Side-chain substitutions in a minibinder against a SnoaL-like domain protein

The starting design is an 82-residue helical minibinder that rests against its target, a SnoaL-like domain protein, mainly through helices 3 and 4. All structures and binding effects described here are computed, not measured.

Target sequence: MMVKEAENLENQENLELFCNEWLNAWTGNKPKNLIDFYADDTYYRDPANSEGINGCEHLLNYFEKLLKRNPNWKWELIELFPTEKGFNFKWKSTIPIGTEQIIEYGMDIVELEPSNKRKIKRNEVYFDRTQFFSTLKKKM

Starting binder sequence: MPTPLEVVKYLVNLAKKSGAMTPKIKSLLDKLLDKAEKGEFDDEALDLLDEFFDAYEDDPNFSPDDGFQFESFIITSTFRQQ

Computed backbone of the complex, before any changes:
């Protein structure tokens, strides 16, 4: 029991360290740093790419545009749930808008490359866009 | 939730107010408006939207702190409805 609890805590801590390093690469205009966390044949999707993006070359092209347009979008790990192939996690995103900010919460699925647990094989981003749409509508 | 047409009209007004209605940006917005009015949210419409964001971000009046950043992501997601 105590050995199993220590192994679970170490696994949790290792995944949280990886996740925090990866999330830091999402802030700023550093797409080459961000893409380094992904396997060559990775799969990625988010609400703006609901059909998915296959492979690092296409994903890098997307990250180059996304990060250029969103250099101040900040991400915080709230809670991480280890899985057999990687982890799922809850995040908090903060987007500064002038003197105000938009705060949103969401979840990701993350599967790691079996041969290299520092590389993401599959990443899917999910969140409710209602607050973002409400904020946009106020500006319209 | 705003419709793609409402979003394109917002982008037109945004470009006018910011002083970024260059011939290139006007051309892109005219094509986007035509797509949105026809309900044609295909790959061509998404390419036009992406090209508009690139052109608008290159405009001298663009600032990363204008709040436009989250708008590009959310507006794109509106065109790619699930």
């Amino acid at each position: 029991m105590m050995v199993k609890e220590a192994e679970n805590l170490e696994n949790q801590e290792n995944l949280e360290l990886f996740c925090n390093e990866w999330l830091n690469a999402w802030t700023g205009n550093k797409p080459k740093n961000l893409i380094d966390f992904y396997a060559d044949d990775t799969y990625y999707r988010d609400p703006a790419n609901s059909e998915g993006i296959n492979g690092c070359e296409h994903l890098l092209n997307y990250f180059e545009k996304l990060l250029k347009r969103n250099p101040n979008w900040k991400w915080e790990l709230i809670e991480l749930f280890p899985t057999e192939k990687g982890f799922n996690f809850k995040w908090k995103s903060t987007i500064p808008i002038g003197t105000e900010q938009i705060i949103e919460y969401g979840m990701d699925i993350v599967e790691l490359e079996p041969s290299n647990k520092r590389k993401i094989k599959r990443n899917e981003v999910y969140f409710d866009r209602t607050q973002f749409f409400s904020t946009l509508k106020k500006k319209m | 939730m705003p419709t793609p047409l409402e979003v394109v009209k917002y982008l037109v007004n945004l470009a006018k107010k910011s002083g970024a209605m260059t011939p290139k940006i006007k051309s892109l917005l005219d094509k986007l408006l035509d797509k949105a009015e026809k309900g044609e949210f295909d790959d061509e419409a998404l390419d036009l939207l992406d090209e508009f964001f690139d052109a608008y971000e290159d405009d001298p009046n663009f600032s990363p702190d204008d709040g436009f950043q989250f708008e590009s992501f959310i507006i794109t997601s509106t065109f790619r409805q699930q």

On binder helix 4, F70 lies among the target's I95, I97, I102, F132, T135 and L136, while F73 lies against the target's D46, P47, A48, W73 and F127. Binder helix 3 presents the acidic D50, D54, E57 and D58 to the target's basic K65, K68 and R69. Each design below is made from, and compared with, the best one so far, called the template.

The first design combines E6I in helix 1 with D50L in helix 3. If tested, it should come out far behind the template. Binder E6 originally just grazes target M140, whereas D50 forms salt bridges with target K65 and R69. Leucine cannot make such bridges, but the new complex has no reliable pose, and neither substitution can be blamed alone.

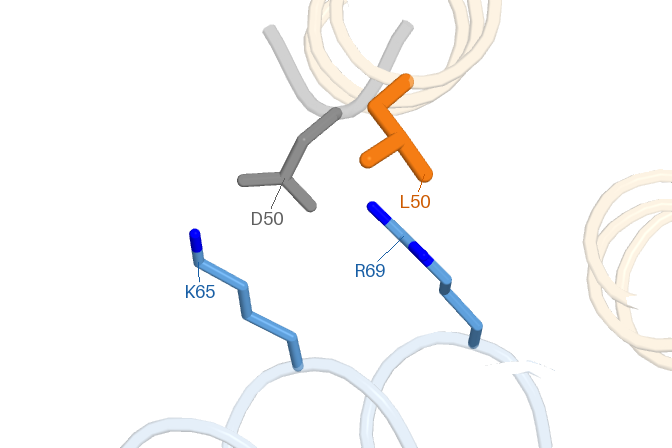
D50L near target K65 and R69, with the old side chain in gray, the new one in orange and target residues in blue. Dashes in these pictures mark polar contacts in a single prediction; some don't hold up in repeat predictions, and the text doesn't count them.

The next design pairs E57S in helix 3 with Q69F in the loop before helix 4. Its predicted affinity is essentially unaltered. Serine still touches target R69 but gives up the salt bridge. Where the glutamine met target R69, N70 and P71, the phenylalanine meets L136, K139 and M140. Binder F70 meanwhile loses target I97, I102 and T135, so the new hydrophobic packing may merely replace the old.

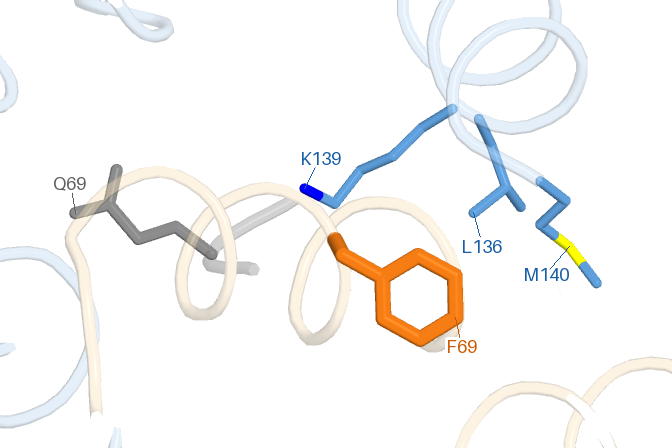
Q69F with target L136, K139 and M140, the old binder laid onto the new pose.

Taken on its own, T76I in helix 4 appears neutral for predicted binding. The threonine rests on target A48, while the isoleucine only brushes target R69, and binder F73 picks up target F132. Extra hydrophobic bulk seems to find little to cover here.

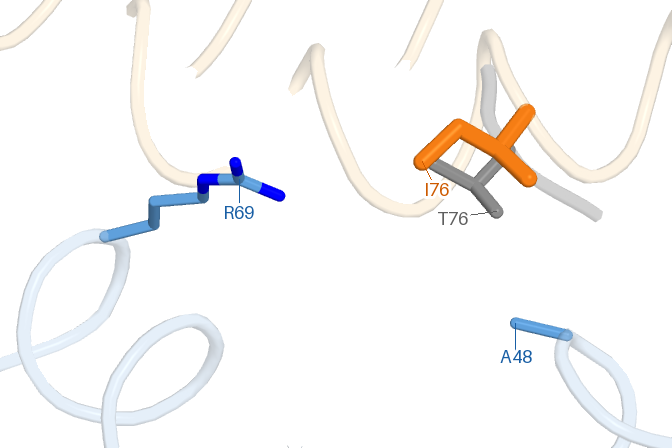
T76I with target A48 and R69.

F53N in helix 3 together with F73K in helix 4 gives a steep predicted decline from the template. Binder F53 had packed against target R69, and F73 against a patch that includes target P47, W73 and F127. No dependable pose emerges. Placing a charge against those rings is probably costly, although the loss of F53 could matter too.

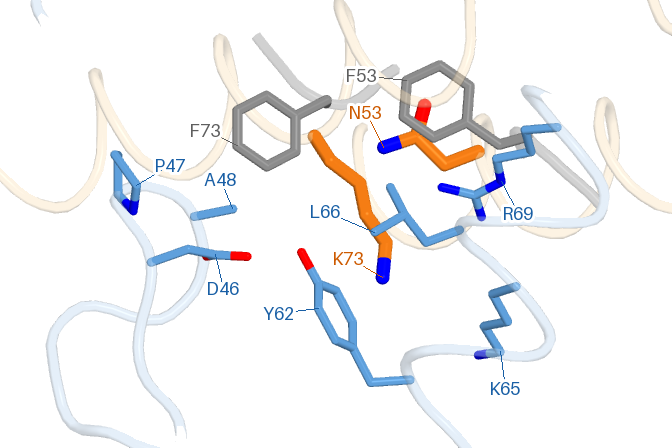
F73K and F53N with target D46, P47, A48, Y62, K65, L66 and R69.

Against the template, the loop substitution Q69F alone is predicted to leave binding about unchanged. Of the glutamine's partners, target R69, N70 and P71, the ring keeps only R69, and binder E57 gains a salt bridge to target K68. The ring settles differently than it did alongside E57S, which suggests that it has no strongly preferred site.

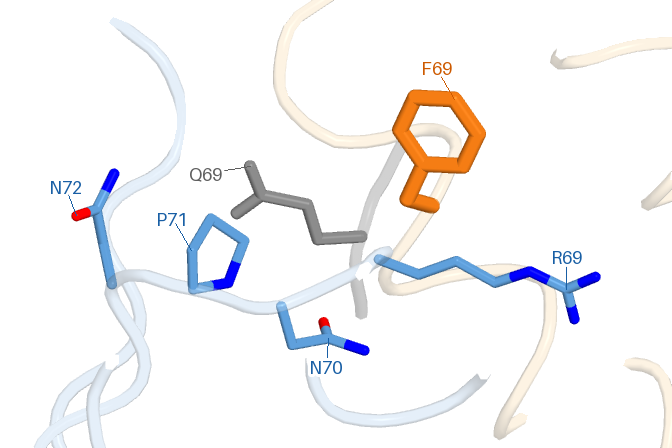
Q69F with target R69, N70, P71 and N72.

For F73Y in helix 4, the model predicts largely unaltered binding. Tyrosine retains target D46, A48 and F127 and adds a hydrogen bond to the A48 backbone. It loses target P47 and W73, however, and binder S77 stops packing on target R129. The polar gain may be offset by poorer packing.

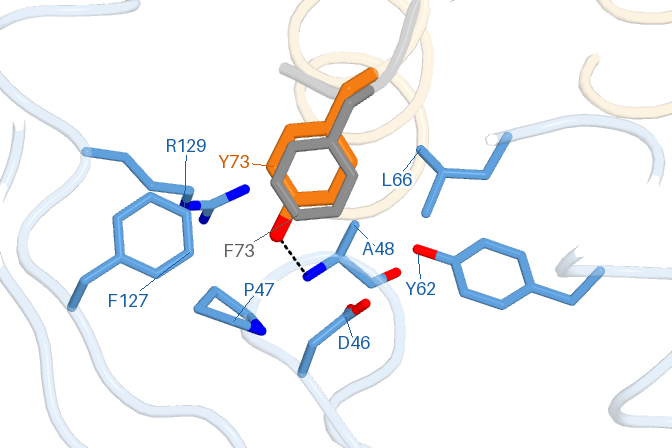
F73Y with target D46, P47, A48, Y62, L66, F127 and R129.

If D50Y in helix 3 and F70W in helix 4 are tested together, they should come out about level with the template. Tyrosine keeps contact with target K65 and the backbone hydrogen bond to target R69, but forfeits both salt bridges. Tryptophan occupies the same hydrophobic pocket as F70, without its backbone hydrogen bond to target N70. The bridges from D50 thus seem dispensable in this setting, though a gain at one position could hide a loss at the other.

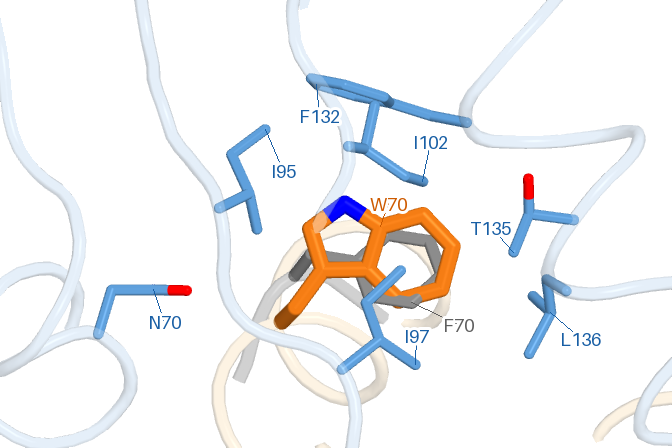
F70W with target N70, I95, I97, I102, F132, T135 and L136.

With E6W in helix 1 and F70V in helix 4, predicted affinity is compromised. Binder E6 had little contact to lose, whereas F70 reached across the pocket from target I95 to L136. Valine is plausibly too small to fill that space. The pose is uncertain, however, and the new tryptophan may share responsibility.

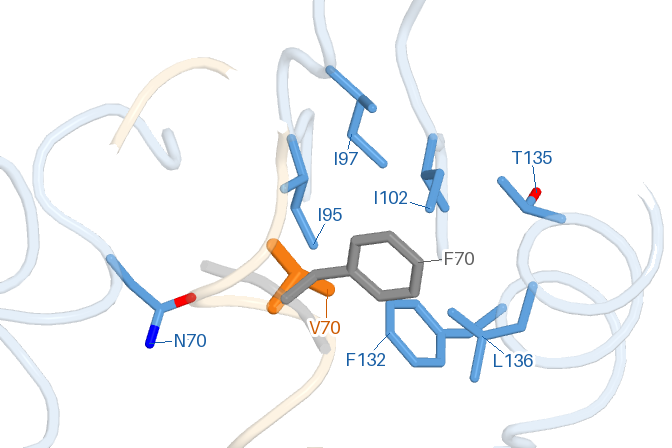
F70V with target N70, I95, I97, I102, F132, T135 and L136.

Taken together, the loop substitution A20K and E57S in helix 3 appear neutral for modelled binding. Binder position 20 makes no lasting target contact with either side chain. Serine 57 abandons target R69 and only skims K68, while binder R80 gains a hydrogen bond to target N49. The E57 salt bridge again looks expendable, perhaps because neighboring binder acids also serve target R69.

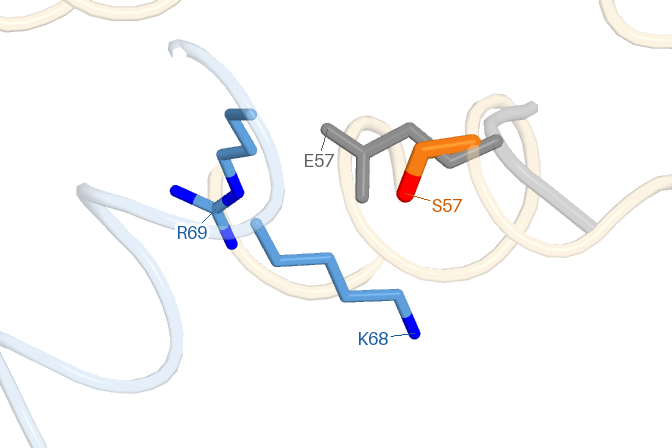
E57S with target K68 and R69.

Q82E, at the binder's C-terminus, brings no real departure from the template in predicted affinity. The glutamine has no stable partner, but glutamate forms a salt bridge with target R45, touches S50 and makes a backbone hydrogen bond to R129. Binder D58 loses its bridge to target K68. Contacts from a mobile, solvent-exposed chain end may be worth little.

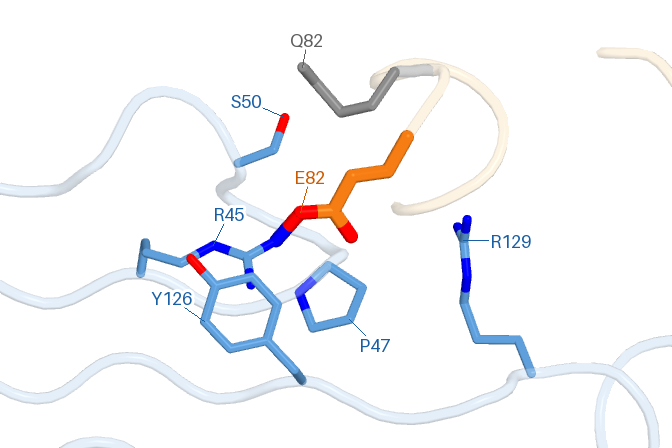
Q82E with target R45, P47, S50, Y126 and R129.

Against the template, F70W with F73Y, both in helix 4, is predicted to make a better binder. Tryptophan keeps all of the phenylalanine's pocket partners, though not the backbone hydrogen bond to target N70. Tyrosine trades target P47 for L66. Since F73Y alone was neutral, the likely source of the gain is the larger ring at binder position 70 filling its pocket more fully, possibly with help from the tyrosine. This design becomes the template.

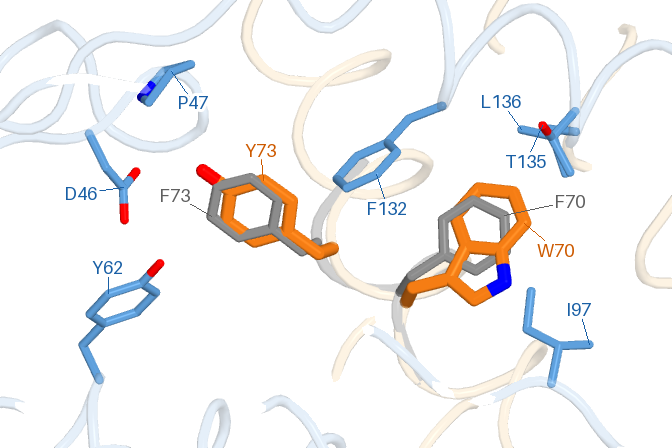
F70W and F73Y with target D46, P47, Y62, I97, F132, T135 and L136.

For D50P in helix 3 with Q81E in helix 4, the model predicts impaired binding. Proline retains only the backbone hydrogen bond to target R69, losing the salt bridges to K65 and R69, and it may also strain the helix. Glutamate turns the glutamine's faint contact with target R129 into a salt bridge. That gain does not rescue the pair, although the separate effects remain unknown.

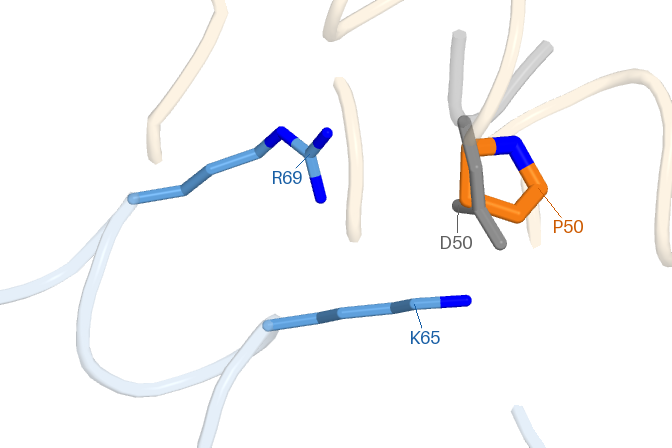
D50P with target K65 and R69.

If L14K in helix 1 and T78I in helix 4 are tested together, they should come out ahead of the template. Binder T78 scarcely reaches target F133, whereas isoleucine packs against the ring, a natural partner for a branched hydrocarbon. Binder L14 had no persistent target contact, and lysine brings a like charge near target K139. Binder P2 and V7 also gain packing on target K137 and M140, respectively. The isoleucine is the more plausible contributor, but it is not tested alone. Both substitutions are carried forward.

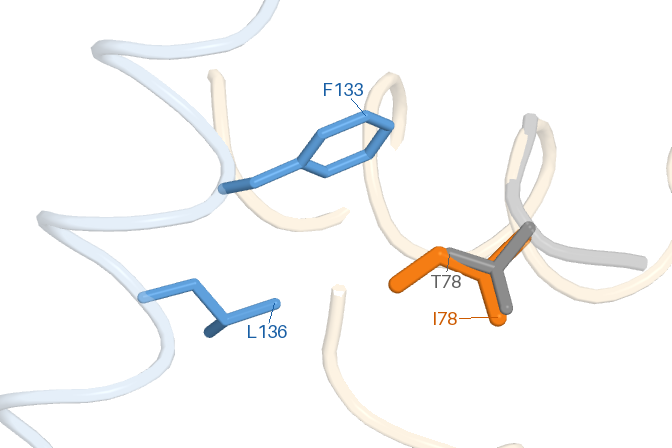
T78I with target F133 and L136.

Y73F restores the original helix 4 residue, and predicted affinity is improved. The tyrosine's hydrogen bonds to target D46 and the A48 backbone disappear. Phenylalanine regains target P47, and contact with target W73 passes to binder W70. Close nonpolar packing seems to be worth more here than the hydroxyl's bonds, although the two rings performed alike in the starting design. The template now carries F73 again.

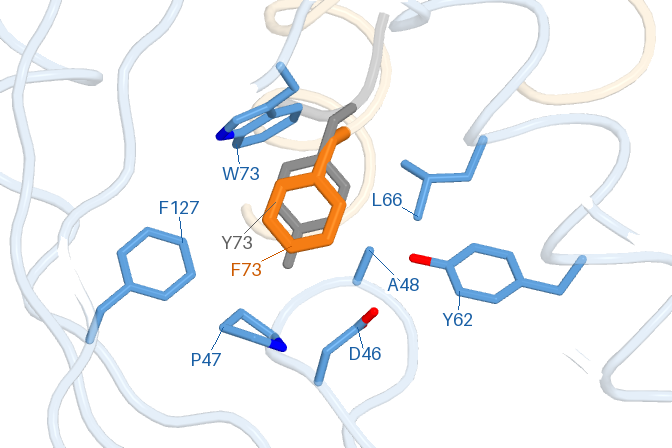
Y73F with target D46, P47, A48, Y62, L66, W73 and F127.

Taken together, M1Q at the N-terminus and R80P in helix 4 appear to strongly disfavor binding in the model. Glutamine stays against target F133, as methionine did. Proline loses the arginine's packing on target A48 and its hydrogen bond to that backbone. Binder Q81 takes over the bond but releases target R129. Disruption of the helix end by proline is a reasonable explanation, though M1Q cannot be excluded.

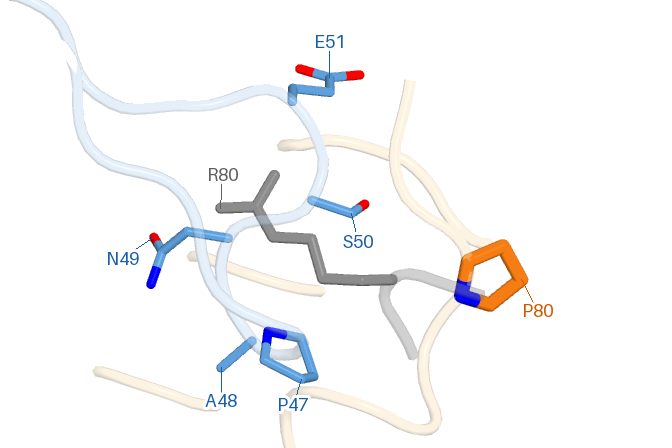
R80P with target P47, A48, N49, S50 and E51.

R80W alone, in helix 4, gives a predicted decline from the template. Tryptophan preserves both the packing on target A48 and the hydrogen bond to its backbone, and it also reaches target N49 and E51. These contacts do not explain the loss. A flexible, positive side chain may simply suit this polar, acidic loop better than a bulky ring does.

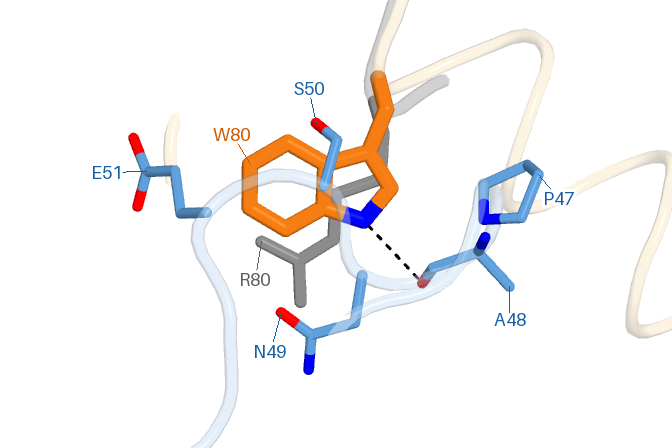
R80W with target P47, A48, N49, S50 and E51.

Against the template, E71D in helix 4 is predicted to make a far poorer binder. Aspartate keeps the salt bridge to target K139 but loses the glutamate's packing on L136 and K139. Nearby, binder W70 loses a backbone hydrogen bond to target N70, and binder F73 loses target D46. The extra methylene of glutamate probably supplies both packing and the reach to form the bridge without shifting the helix. Aspartate is also a weaker helix former.

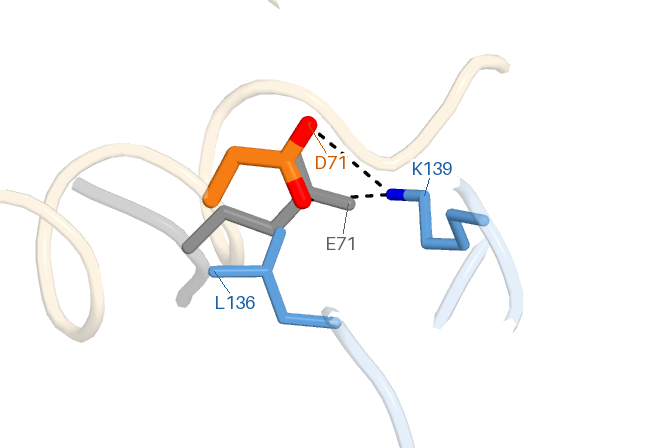
E71D with target L136 and K139.

The best design overall is the template reached after Y73F, which differs from the start by L14K, F70W and T78I. It has a confidently modelled interface and is predicted to bind far better than the starting design.

Final binder sequence: MPTPLEVVKYLVNKAKKSGAMTPKIKSLLDKLLDKAEKGEFDDEALDLLDEFFDAYEDDPNFSPDDGFQWESFIITSIFRQQ

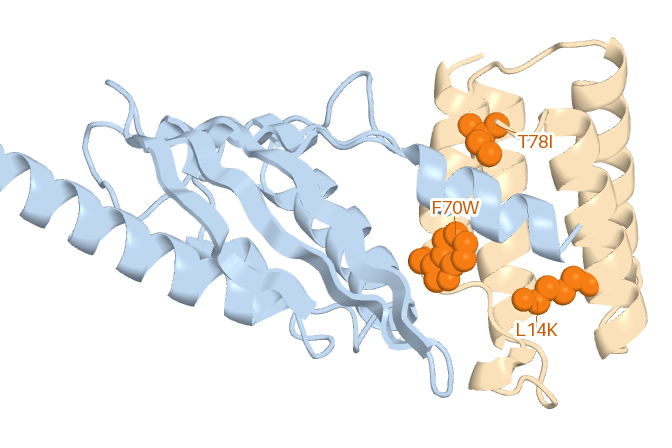
The whole final complex, with the target in pale blue, the binder in pale orange and side chains that differ from the start as orange spheres.

The predictions favor a binder anchored by helix 4. Binder position 70 is best served by a large aromatic residue, preferably tryptophan, in the pocket lined by target I95, I97, I102, F132, T135 and L136. Phenylalanine suits position 73, against target P47, A48 and F127. Glutamate at 71 spans target L136 and K139, and arginine at 80 suits the loop around target A48. Isoleucine at 78 is favored against target F133, on evidence shared with L14K. Acidic residues on helix 3 complement target K65 and R69, although individual salt bridges can be spared.

The clearest substitutions to avoid are aspartate at binder position 71 and tryptophan at 80. Paired designs also caution against a small residue at 70, a charge at 73, leucine at 50, and proline at 50 or 80. Added contacts at positions 69 and 82, or added bulk at 76, bring no predicted benefit.